# Nanobody variants against a Faecalibacterium DUF1667 protein

The target is a DUF1667 domain-containing protein from Faecalibacterium.

Target sequence: MERYRVVRIEEQMYGCEELPEGAEVCCDVTIEAADGIRKTLSCPDAELTRQGIDEGDTVLWDGTALRKA

Starting nanobody, numbered sequentially along the chain: QLQLVESGGGLVQPGGSLRLSCEASGFIDGIVPSYWYRQAPGKQRELVAFIKYDGTIRYADSVKGRFTISRDNAKNTVYLQMNSLRPEDTAIYYCAKLVMLGPYGLKYWGKGTPVTVSS

Predicted complex (target, then binder):
Amino acid sequence: MERYRVVRIEEQMYGCEELPEGAEVCCDVTIEAADGIRKTLSCPDAELTRQGIDEGDTVLWDGTALRKA
Amino acid sequence: QLQLVESGGGLVQPGGSLRLSCEASGFIDGIVPSYWYRQAPGKQRELVAFIKYDGTIRYADSVKGRFTISRDNAKNTVYLQMNSLRPEDTAIYYCAKLVMLGPYGLKYWGKGTPVTVSS
């Protein structure tokens, strides 16, 4: 997994409607690699809460899974 | 790798109209959720319009009745028709598309197209 810094977490206006199940609250999570490249992930808020992921944290992303470092 | 390119922005008088386009370069497997965002100077980026893979559409209250999102599924192109433009609509407009990666999505962003509404 590559290391990223969580730059910004923003609640989506319309929730997880992009995902297979409805009504779940999602956030746009902006993460930044050491070289400055940024990605935006759509991530369920419950998962961020479960892992304790906040802005400024270091996280690992392998293309399919997000983990707090 | 997906790249999104917005076009159609410019300078327009209040009450005027613009049509924004967002073209995707690269492969997208199927129909994906698409978004228009905007960011005015000194403000946070805000969602303007959203269209789901199933065609369900939502708008921010500030643009309902004036803006229309649509798409061409064959080209994965999304459009924003902006009518009755107001000075407060002045912003850089960004297209975004969500590609699913298991329980997560990866959101791709365009570089933005500026829109200025001024007399």
């Amino acid at each position: 997994m590559e290391r990223y810094r969580v730059v910004r977490i923003e609640e989506q206006m319309y929730g997880c409607e992009e995902l297979p199940e409805g009504a779940e609250v999602c956030c746009d999570v902006t993460i930044e690699a050491a070289d400055g490249i940024r990605k935006t992930l759509s991530c369920p808020d419950a998962e961020l809460t479960r892992q304790g992921i906040d802005e400024g944290d270091t996280v690992l992303w392998d293309g399919t899974a997000l983990r707090k470092a | 790798q997906l790249q999104l390119v917005e076009s159609g922005g410019g300078l327009v008088q209040p009450g005027g109209s613009l049509r924004l386009s967002c073209e995707a370069s690269g492969f997208i497997d199927g129909i994906v959720p698409s978004y228009w965002y905007r960011q005015a100077p000194g403000k946070q980026r805000e969602l303007v319009a959203f269209i789901k893979y199933d065609g369900t559409i939502r708008y921010a209250d500030s643009v309902k009745g004036r803006f229309t999102i649509s798409r061409d599924n064959a080209k994965n192109t999304v459009y924003l028709q902006m009518n009755s433009l107001r000075p407060e609509d002045t912003a850089i407009y960004y297209c975004a598309k969500l590609v699913m990666l298991g329980p997560y999505g990866l959101k791709y962003w365009g570089k933005g197209t500026p829109v200025t509404v001024s007399s």

All structures and binding outcomes here are computed predictions, not measurements.

## Lys107Asn

Binder Lys107, in CDR3, forms a salt bridge with target Asp28 and a backbone hydrogen bond with target Thr40. Benchmarked against the parent (the best design so far), the Lys107Asn variant ranks lower for predicted binding. It cannot be placed reliably on the target. Asparagine, shorter and uncharged, presumably forfeits the salt bridge, and lysine stays.

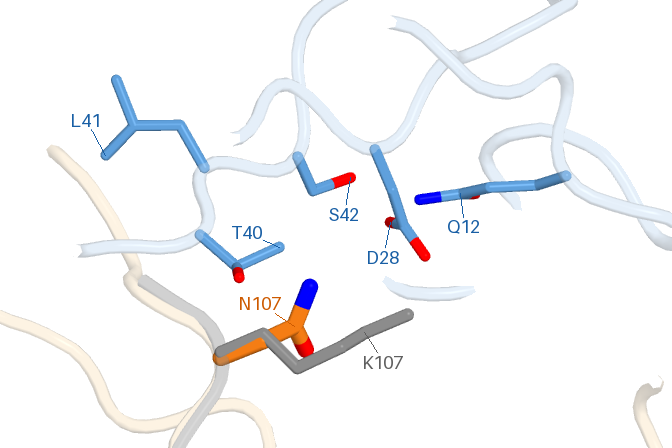
Lys107Asn overlaid on the parent's pose, with the old side chain gray, the new one orange, and target Asp28 and Thr40 among the blue residues. The close-ups each come from a single predicted structure, whose polar contacts are dashed; the text follows the consensus of the predictions, so the two can differ.

## Lys107Pro

Proline now replaces the same lysine beside target Asp28 and Thr40. Following Lys107Pro, the binder is predicted to bind more weakly, and the edit is dropped. Its position on the target is uncertain. Proline lacks both the charge and the backbone NH, so it may disrupt the backbone pairing as well as the salt bridge.

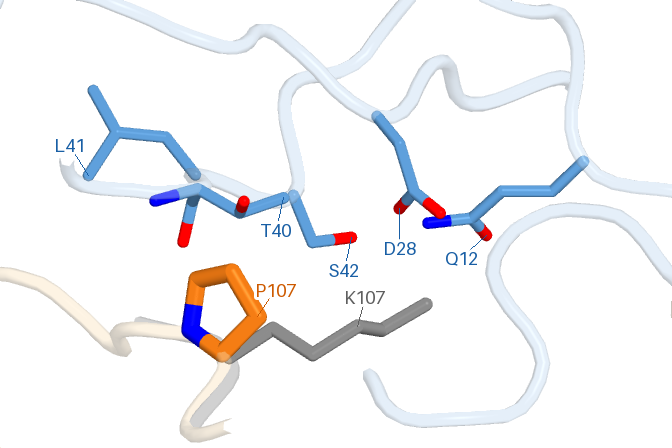
Lys107Pro overlaid on the parent's pose, near target Asp28 and Thr40.

## Tyr59Met

Binder Tyr59, in CDR2, only grazes target Tyr14. When binding is assessed for Tyr59Met, the variant is predicted to bind about as strongly as the parent. Methionine makes the same marginal contact, which suggests that the position contributes little. The parent is retained.

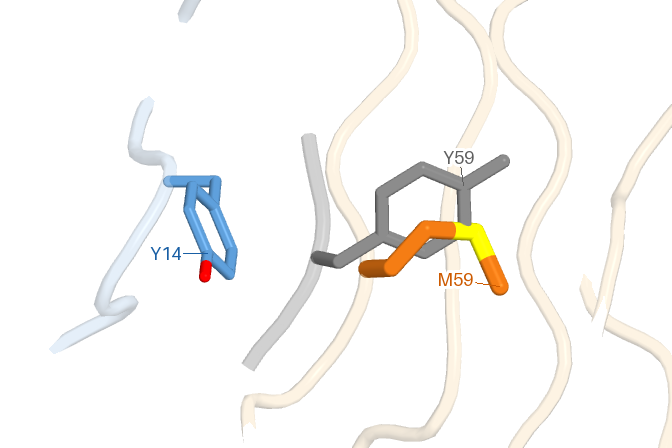
Tyr59Met beside target Tyr14.

## Arg58Ser

Binder Arg58, also in CDR2, rests against target Tyr14 and forms a salt bridge with Glu17. The Arg58Ser edit is roughly neutral for predicted binding and is not adopted. Serine keeps the Tyr14 contact but loses the bridge, so that charge pair appears dispensable.

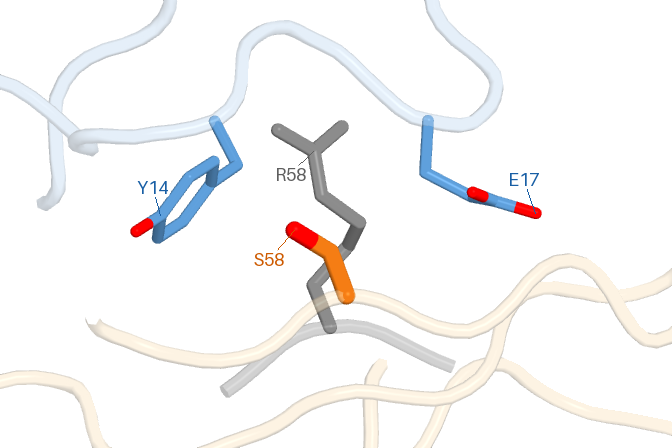
Arg58Ser with target Tyr14 and Glu17.

## Tyr104Asp

Binder Tyr104, in CDR3, nestles among target Cys43, Glu47, Trp61, Thr64, Ala65 and Leu66. Against the parent, the Tyr104Asp variant ranks lower for predicted binding and is set aside. No dependable model of its complex emerges. A carboxylate is probably costly in this largely nonpolar patch, especially near Glu47.

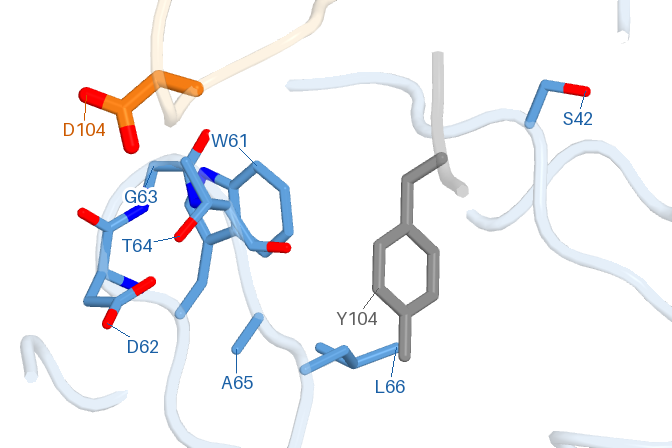
Tyr104Asp overlaid on the parent's pose, near target Trp61, Thr64, Ala65 and Leu66.

## Tyr104Glu

Glutamate, one methylene longer than aspartate, replaces the same tyrosine in the patch around target Trp61. Following Tyr104Glu, the binder is expected to bind more weakly, so tyrosine stays. The placement is again unreliable, and extra reach does not seem to offset the cost of taking a charge away from water.

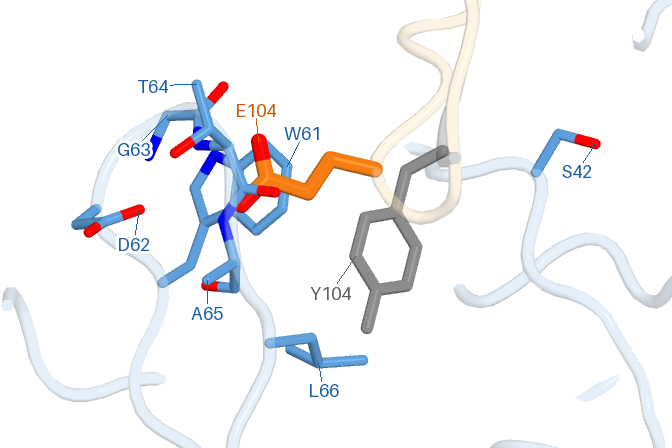
Tyr104Glu overlaid on the parent's pose, near target Trp61, Thr64, Ala65 and Leu66.

## Leu98Arg

Binder Leu98, in CDR3, lies against target Glu18 and Ser42. Assessed for binding, the Leu98Arg variant is predicted to be weaker than the parent and is dropped. Its contacts cannot be trusted. Arginine could in principle pair with Glu18, but its long, charged side chain may fit poorly in leucine's place.

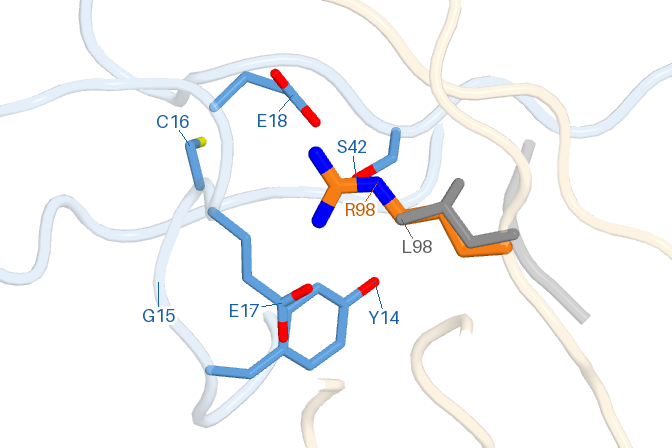
Leu98Arg with target Tyr14, Glu17, Glu18 and Ser42.

## Gly105Val

Binder Gly105, in CDR3, shares a backbone hydrogen bond with target Ser42. The Gly105Val edit hurts predicted binding, and glycine stays. The bound arrangement is unresolved, but a branched side chain plausibly keeps the two backbones apart.

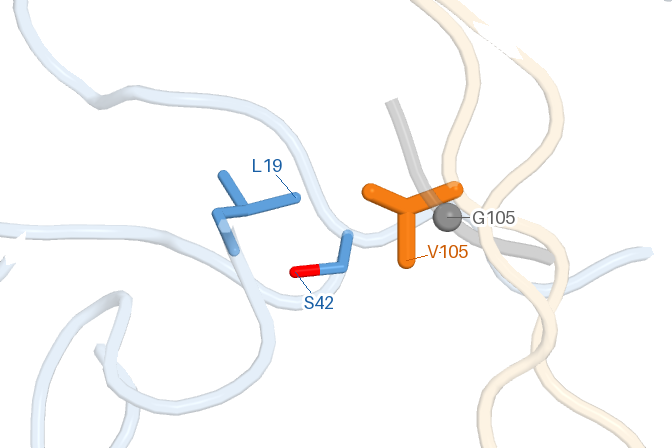
Gly105Val overlaid on the parent's pose, near target Leu19 and Ser42.

## Leu98Phe

An aromatic ring replaces binder Leu98, which contacts target Glu18 and Ser42. Compared with the parent, the Leu98Phe variant ranks lower for predicted binding and is discarded. It yields no reliable complex. Since phenylalanine is also hydrophobic, size or shape probably matters here.

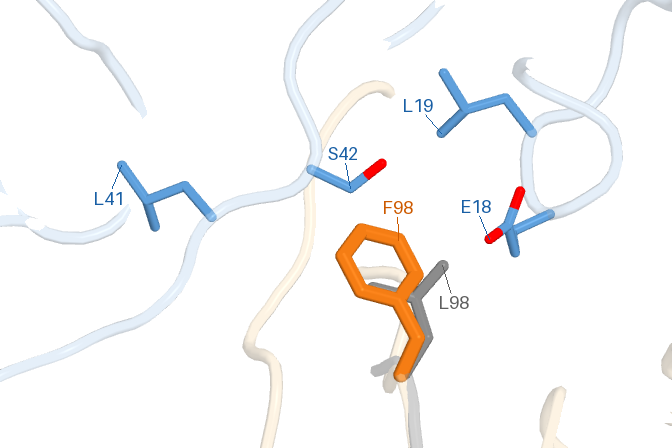
Leu98Phe overlaid on the parent's pose, near target Glu18, Leu19 and Ser42.

## Gly105His

Histidine replaces the binder glycine that pairs with the backbone of target Ser42. Following Gly105His, modelled binding is weaker, and the parent stands. As with valine, the placement is uncertain. The position may need glycine's small size or its freedom to adopt unusual backbone angles.

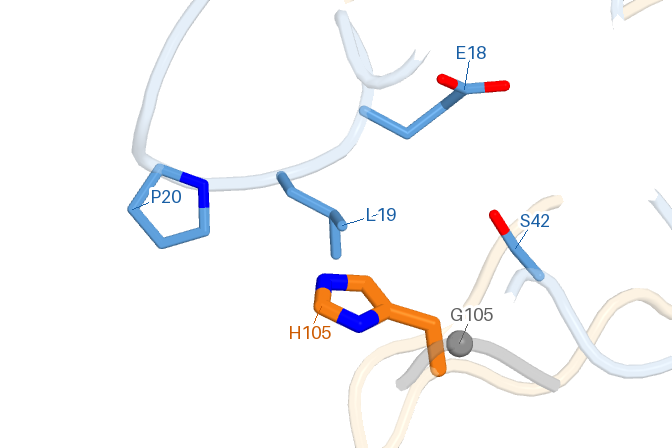
Gly105His overlaid on the parent's pose, near target Glu18, Leu19 and Ser42.

## Leu106Glu

Binder Leu106, in CDR3, makes only glancing contact with target Lys39, Thr40 and Leu41. When Leu106Glu is assessed, the variant is predicted to bind more strongly than the parent. Glutamate forms a salt bridge with Lys39 and lies against Leu41, likely turning a loose contact into a complementary one. This variant becomes the parent.

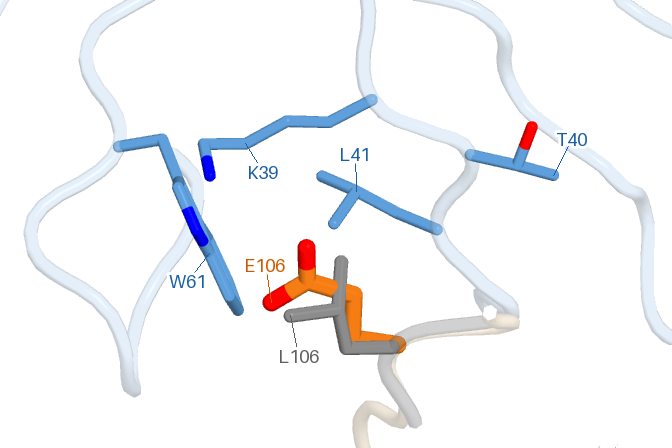
Leu106Glu with target Lys39, Thr40, Leu41 and Trp61.

## Leu98Ile

In the new parent, binder Leu98 just brushes target Ser42. The Leu98Ile edit hurts predicted binding and is not kept. Isoleucine contacts Ser42 more fully, and binder Arg45 gains a salt bridge with target Glu10, but binder Trp109 loses its hydrogen bond to target Thr40. Branching nearer the backbone may shift how the binder sits.

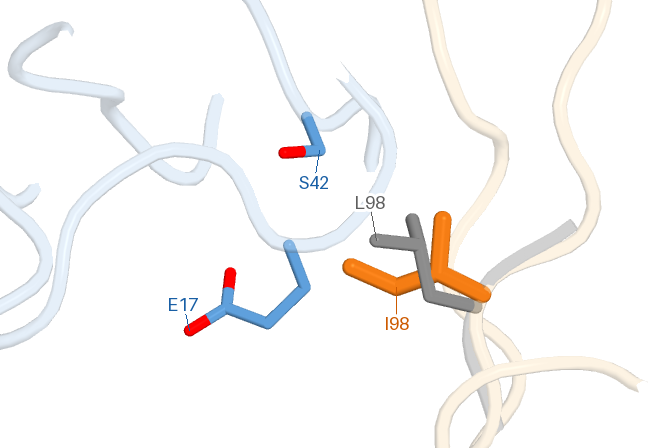
Leu98Ile with target Glu17 and Ser42.

## Pro33Ala + Tyr53Ser + Met100Pro

In the parent, binder Pro33 in CDR1 and Tyr53 in CDR2 have no consistent target contact, while Met100 in CDR3 touches target Glu18. Benchmarked against that design, Pro33Ala + Tyr53Ser + Met100Pro ranks higher for predicted binding, and all three edits are carried forward.

Pro100 rests on target Leu19, whereas Ala33 and Ser53 show no persistent contact. Elsewhere, binder Val32 meets target Glu18 and binder Tyr37 hydrogen bonds to target Gln12, although binder Arg45 approaches the like charge of target Arg8. Proline may stiffen CDR3, and the smaller residues may let neighboring loops settle, but no single edit can be credited.

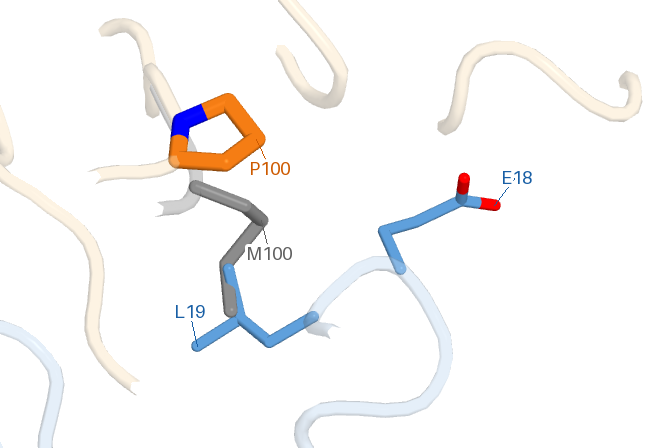
Met100Pro with target Glu18 and Leu19.

## Leu98Gln

Binder Leu98 now lightly touches target Leu19 and Ser42. Following Leu98Gln, the binder is predicted to bind far more weakly, so leucine stays.

Glutamine hydrogen bonds to target Glu18 and Ser42 and contacts Leu19, and binder Tyr35 gains a hydrogen bond to target Tyr14. However, binder Tyr37 loses its bond to target Gln12, and binder Tyr104 loses contact with target Glu47 and Thr64. The new bonds may not repay the cost of desolvating an amide and rearranging the interface. Taken together, the substitutions here suggest a need for leucine's particular nonpolar shape.

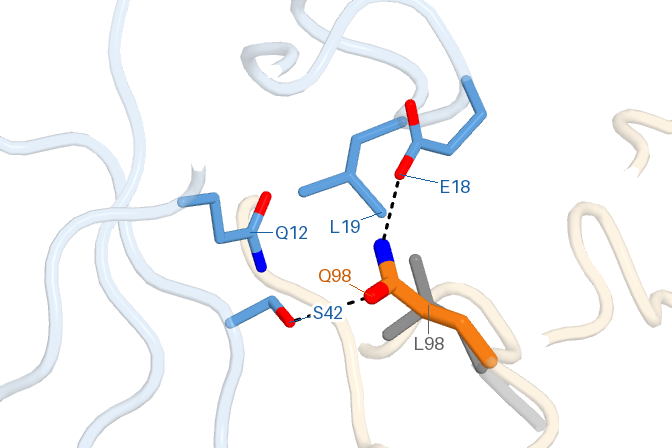
Leu98Gln with target Gln12, Glu18, Leu19 and Ser42.

## Pro103Ile

Binder Pro103, in CDR3, skims target Leu19, Glu21, Pro44 and Thr64. Assessed for binding, the Pro103Ile variant is predicted to be stronger than the parent and replaces it. Isoleucine settles against Glu21 and Glu47, while binder Pro100 loses its contact with Leu19. The larger side chain probably reaches the nonpolar stems of these glutamates.

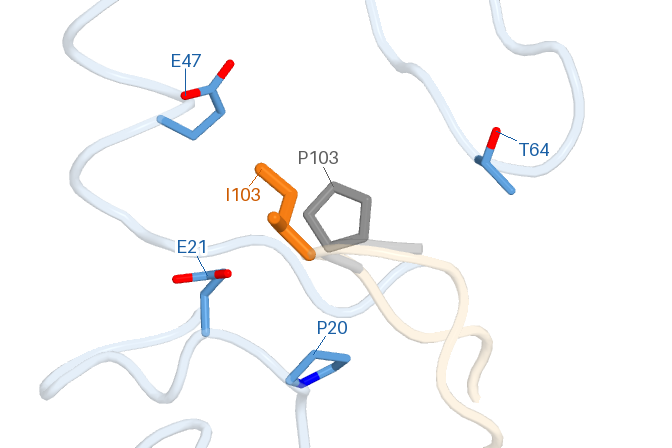
Pro103Ile with target Pro20, Glu21, Glu47 and Thr64.

## Tyr104Val

Binder Tyr104 still contacts target Cys43, Glu47, Trp61, Thr64, Ala65 and Leu66. The Tyr104Val edit is about neutral for predicted binding, and the parent keeps tyrosine. Valine retains only the Cys43 and Trp61 contacts, while binder Ile103 gains one with target Pro44. Alongside the acidic variants, this suggests that nonpolar contact matters more here than the aromatic ring itself.

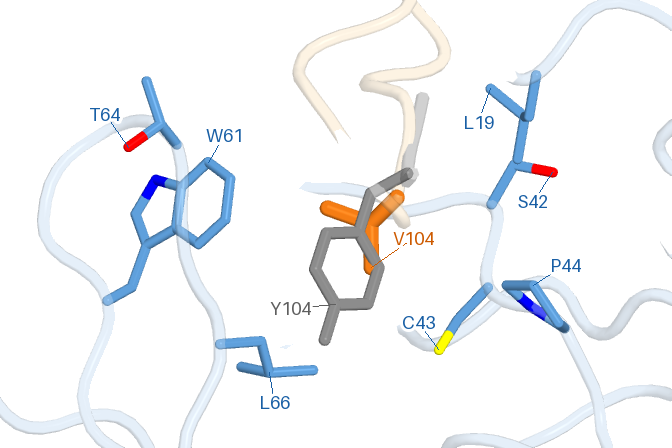
Tyr104Val with target Cys43, Pro44, Trp61 and Leu66.

## Val32Leu

Binder Val32, in CDR1, sits against target Glu18. Relative to the parent, the Val32Leu variant ranks far lower for predicted binding and is rejected. Leucine touches the same residue, so the contacts do not explain this large drop.

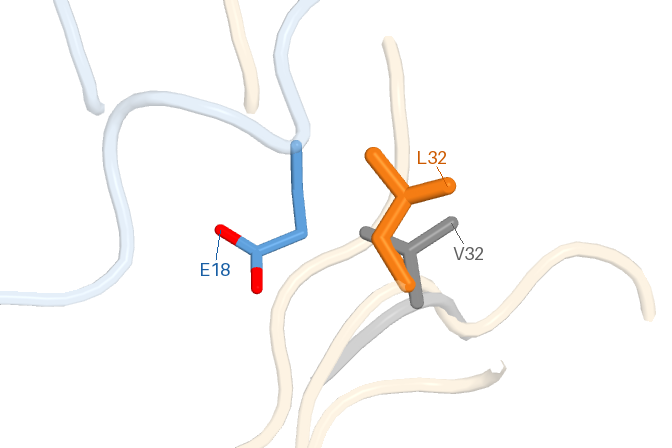
Val32Leu beside target Glu18.

## Ile103Val

Binder Ile103 lies against target Glu21 and Glu47, and valine shortens it by one carbon. Following Ile103Val, computed binding is weaker, so isoleucine stays. Valine keeps the Glu21 contact but not the one with Glu47. A new hydrogen bond from binder Tyr104 to Glu47 apparently does not make up for the lost reach.

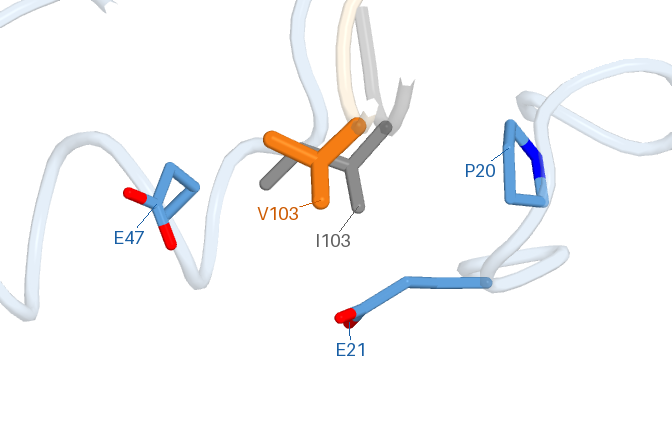
Ile103Val with target Pro20, Glu21 and Glu47.

## Glu106Leu

Binder Glu106 pairs with target Lys39 and contacts Leu41, and Glu106Leu restores the starting residue. When assessed, the variant is predicted to bind less strongly than the parent, so glutamate stays. Leucine again only grazes target Lys39, Thr40 and Leu41, although binder Trp109 gains packing against Thr40. The reversal supports the inference that the salt bridge contributes.

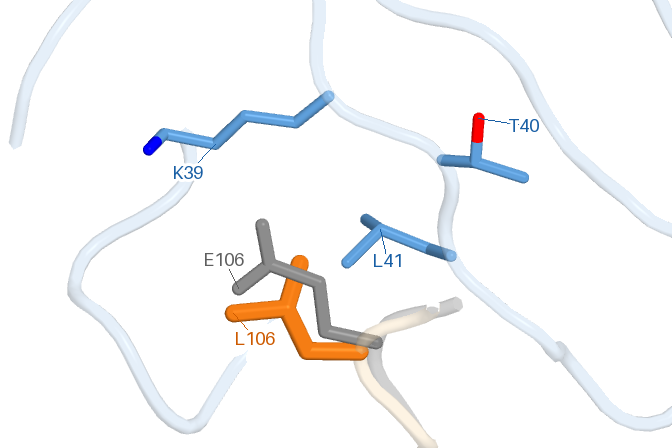
Glu106Leu with target Lys39, Thr40 and Leu41.

## Pro33Ala + Tyr53Ser + Met100Pro + Pro103Ile + Leu106Glu

The best design overall carries these five edits and ranks far above the start for predicted binding.

Final sequence: QLQLVESGGGLVQPGGSLRLSCEASGFIDGIVASYWYRQAPGKQRELVAFIKSDGTIRYADSVKGRFTISRDNAKNTVYLQMNSLRPEDTAIYYCAKLVPLGIYGEKYWGKGTPVTVSS

Its interface is modelled with moderate confidence. CDR3 runs along the target strand from Lys39 to Cys43, with binder Leu101 and Tyr104 against target Trp61. In CDR2, Lys52 forms a salt bridge with target Glu17, and Ser53 now hydrogen bonds to target Glu18, although binder Asp54 brings a like charge close to that glutamate. Binder Leu47 and Phe50 meet target Tyr14. Framework Arg45 pairs with target Glu10, and framework Trp109 hydrogen bonds to target Thr40.

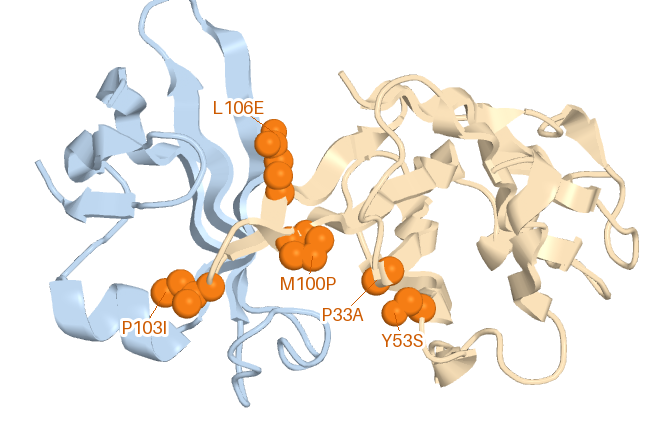
The final complex, with the target pale blue, the binder pale orange, and side chains that differ from the start as orange spheres.

## What this target wants from a binder

The predictions favor a CDR3 that pairs its backbone with target Thr40 and Ser42 and complements the nearby charges. On the binder, that means glycine at 105, glutamate at 106 facing target Lys39, and lysine at 107 facing target Asp28.

They also favor nonpolar side chains of suitable shape: leucine at binder position 98, valine at 32, and isoleucine at 103, which reaches both target Glu21 and Glu47. Position 104 accepts tyrosine or valine against target Cys43 and Trp61. Binder Ala33, Ser53 and Pro100 are supported only as a group, while positions 58 and 59 each tolerate the substitution tried.

The predictions argue against acids at binder position 104, added bulk at 105, a shorter side chain at 103, and loss of the charges at 106 and 107. Every replacement tried for Leu98 lowers predicted binding, and the steepest drops come from Leu98Gln and Val32Leu, even though the first adds hydrogen bonds and the second looks conservative.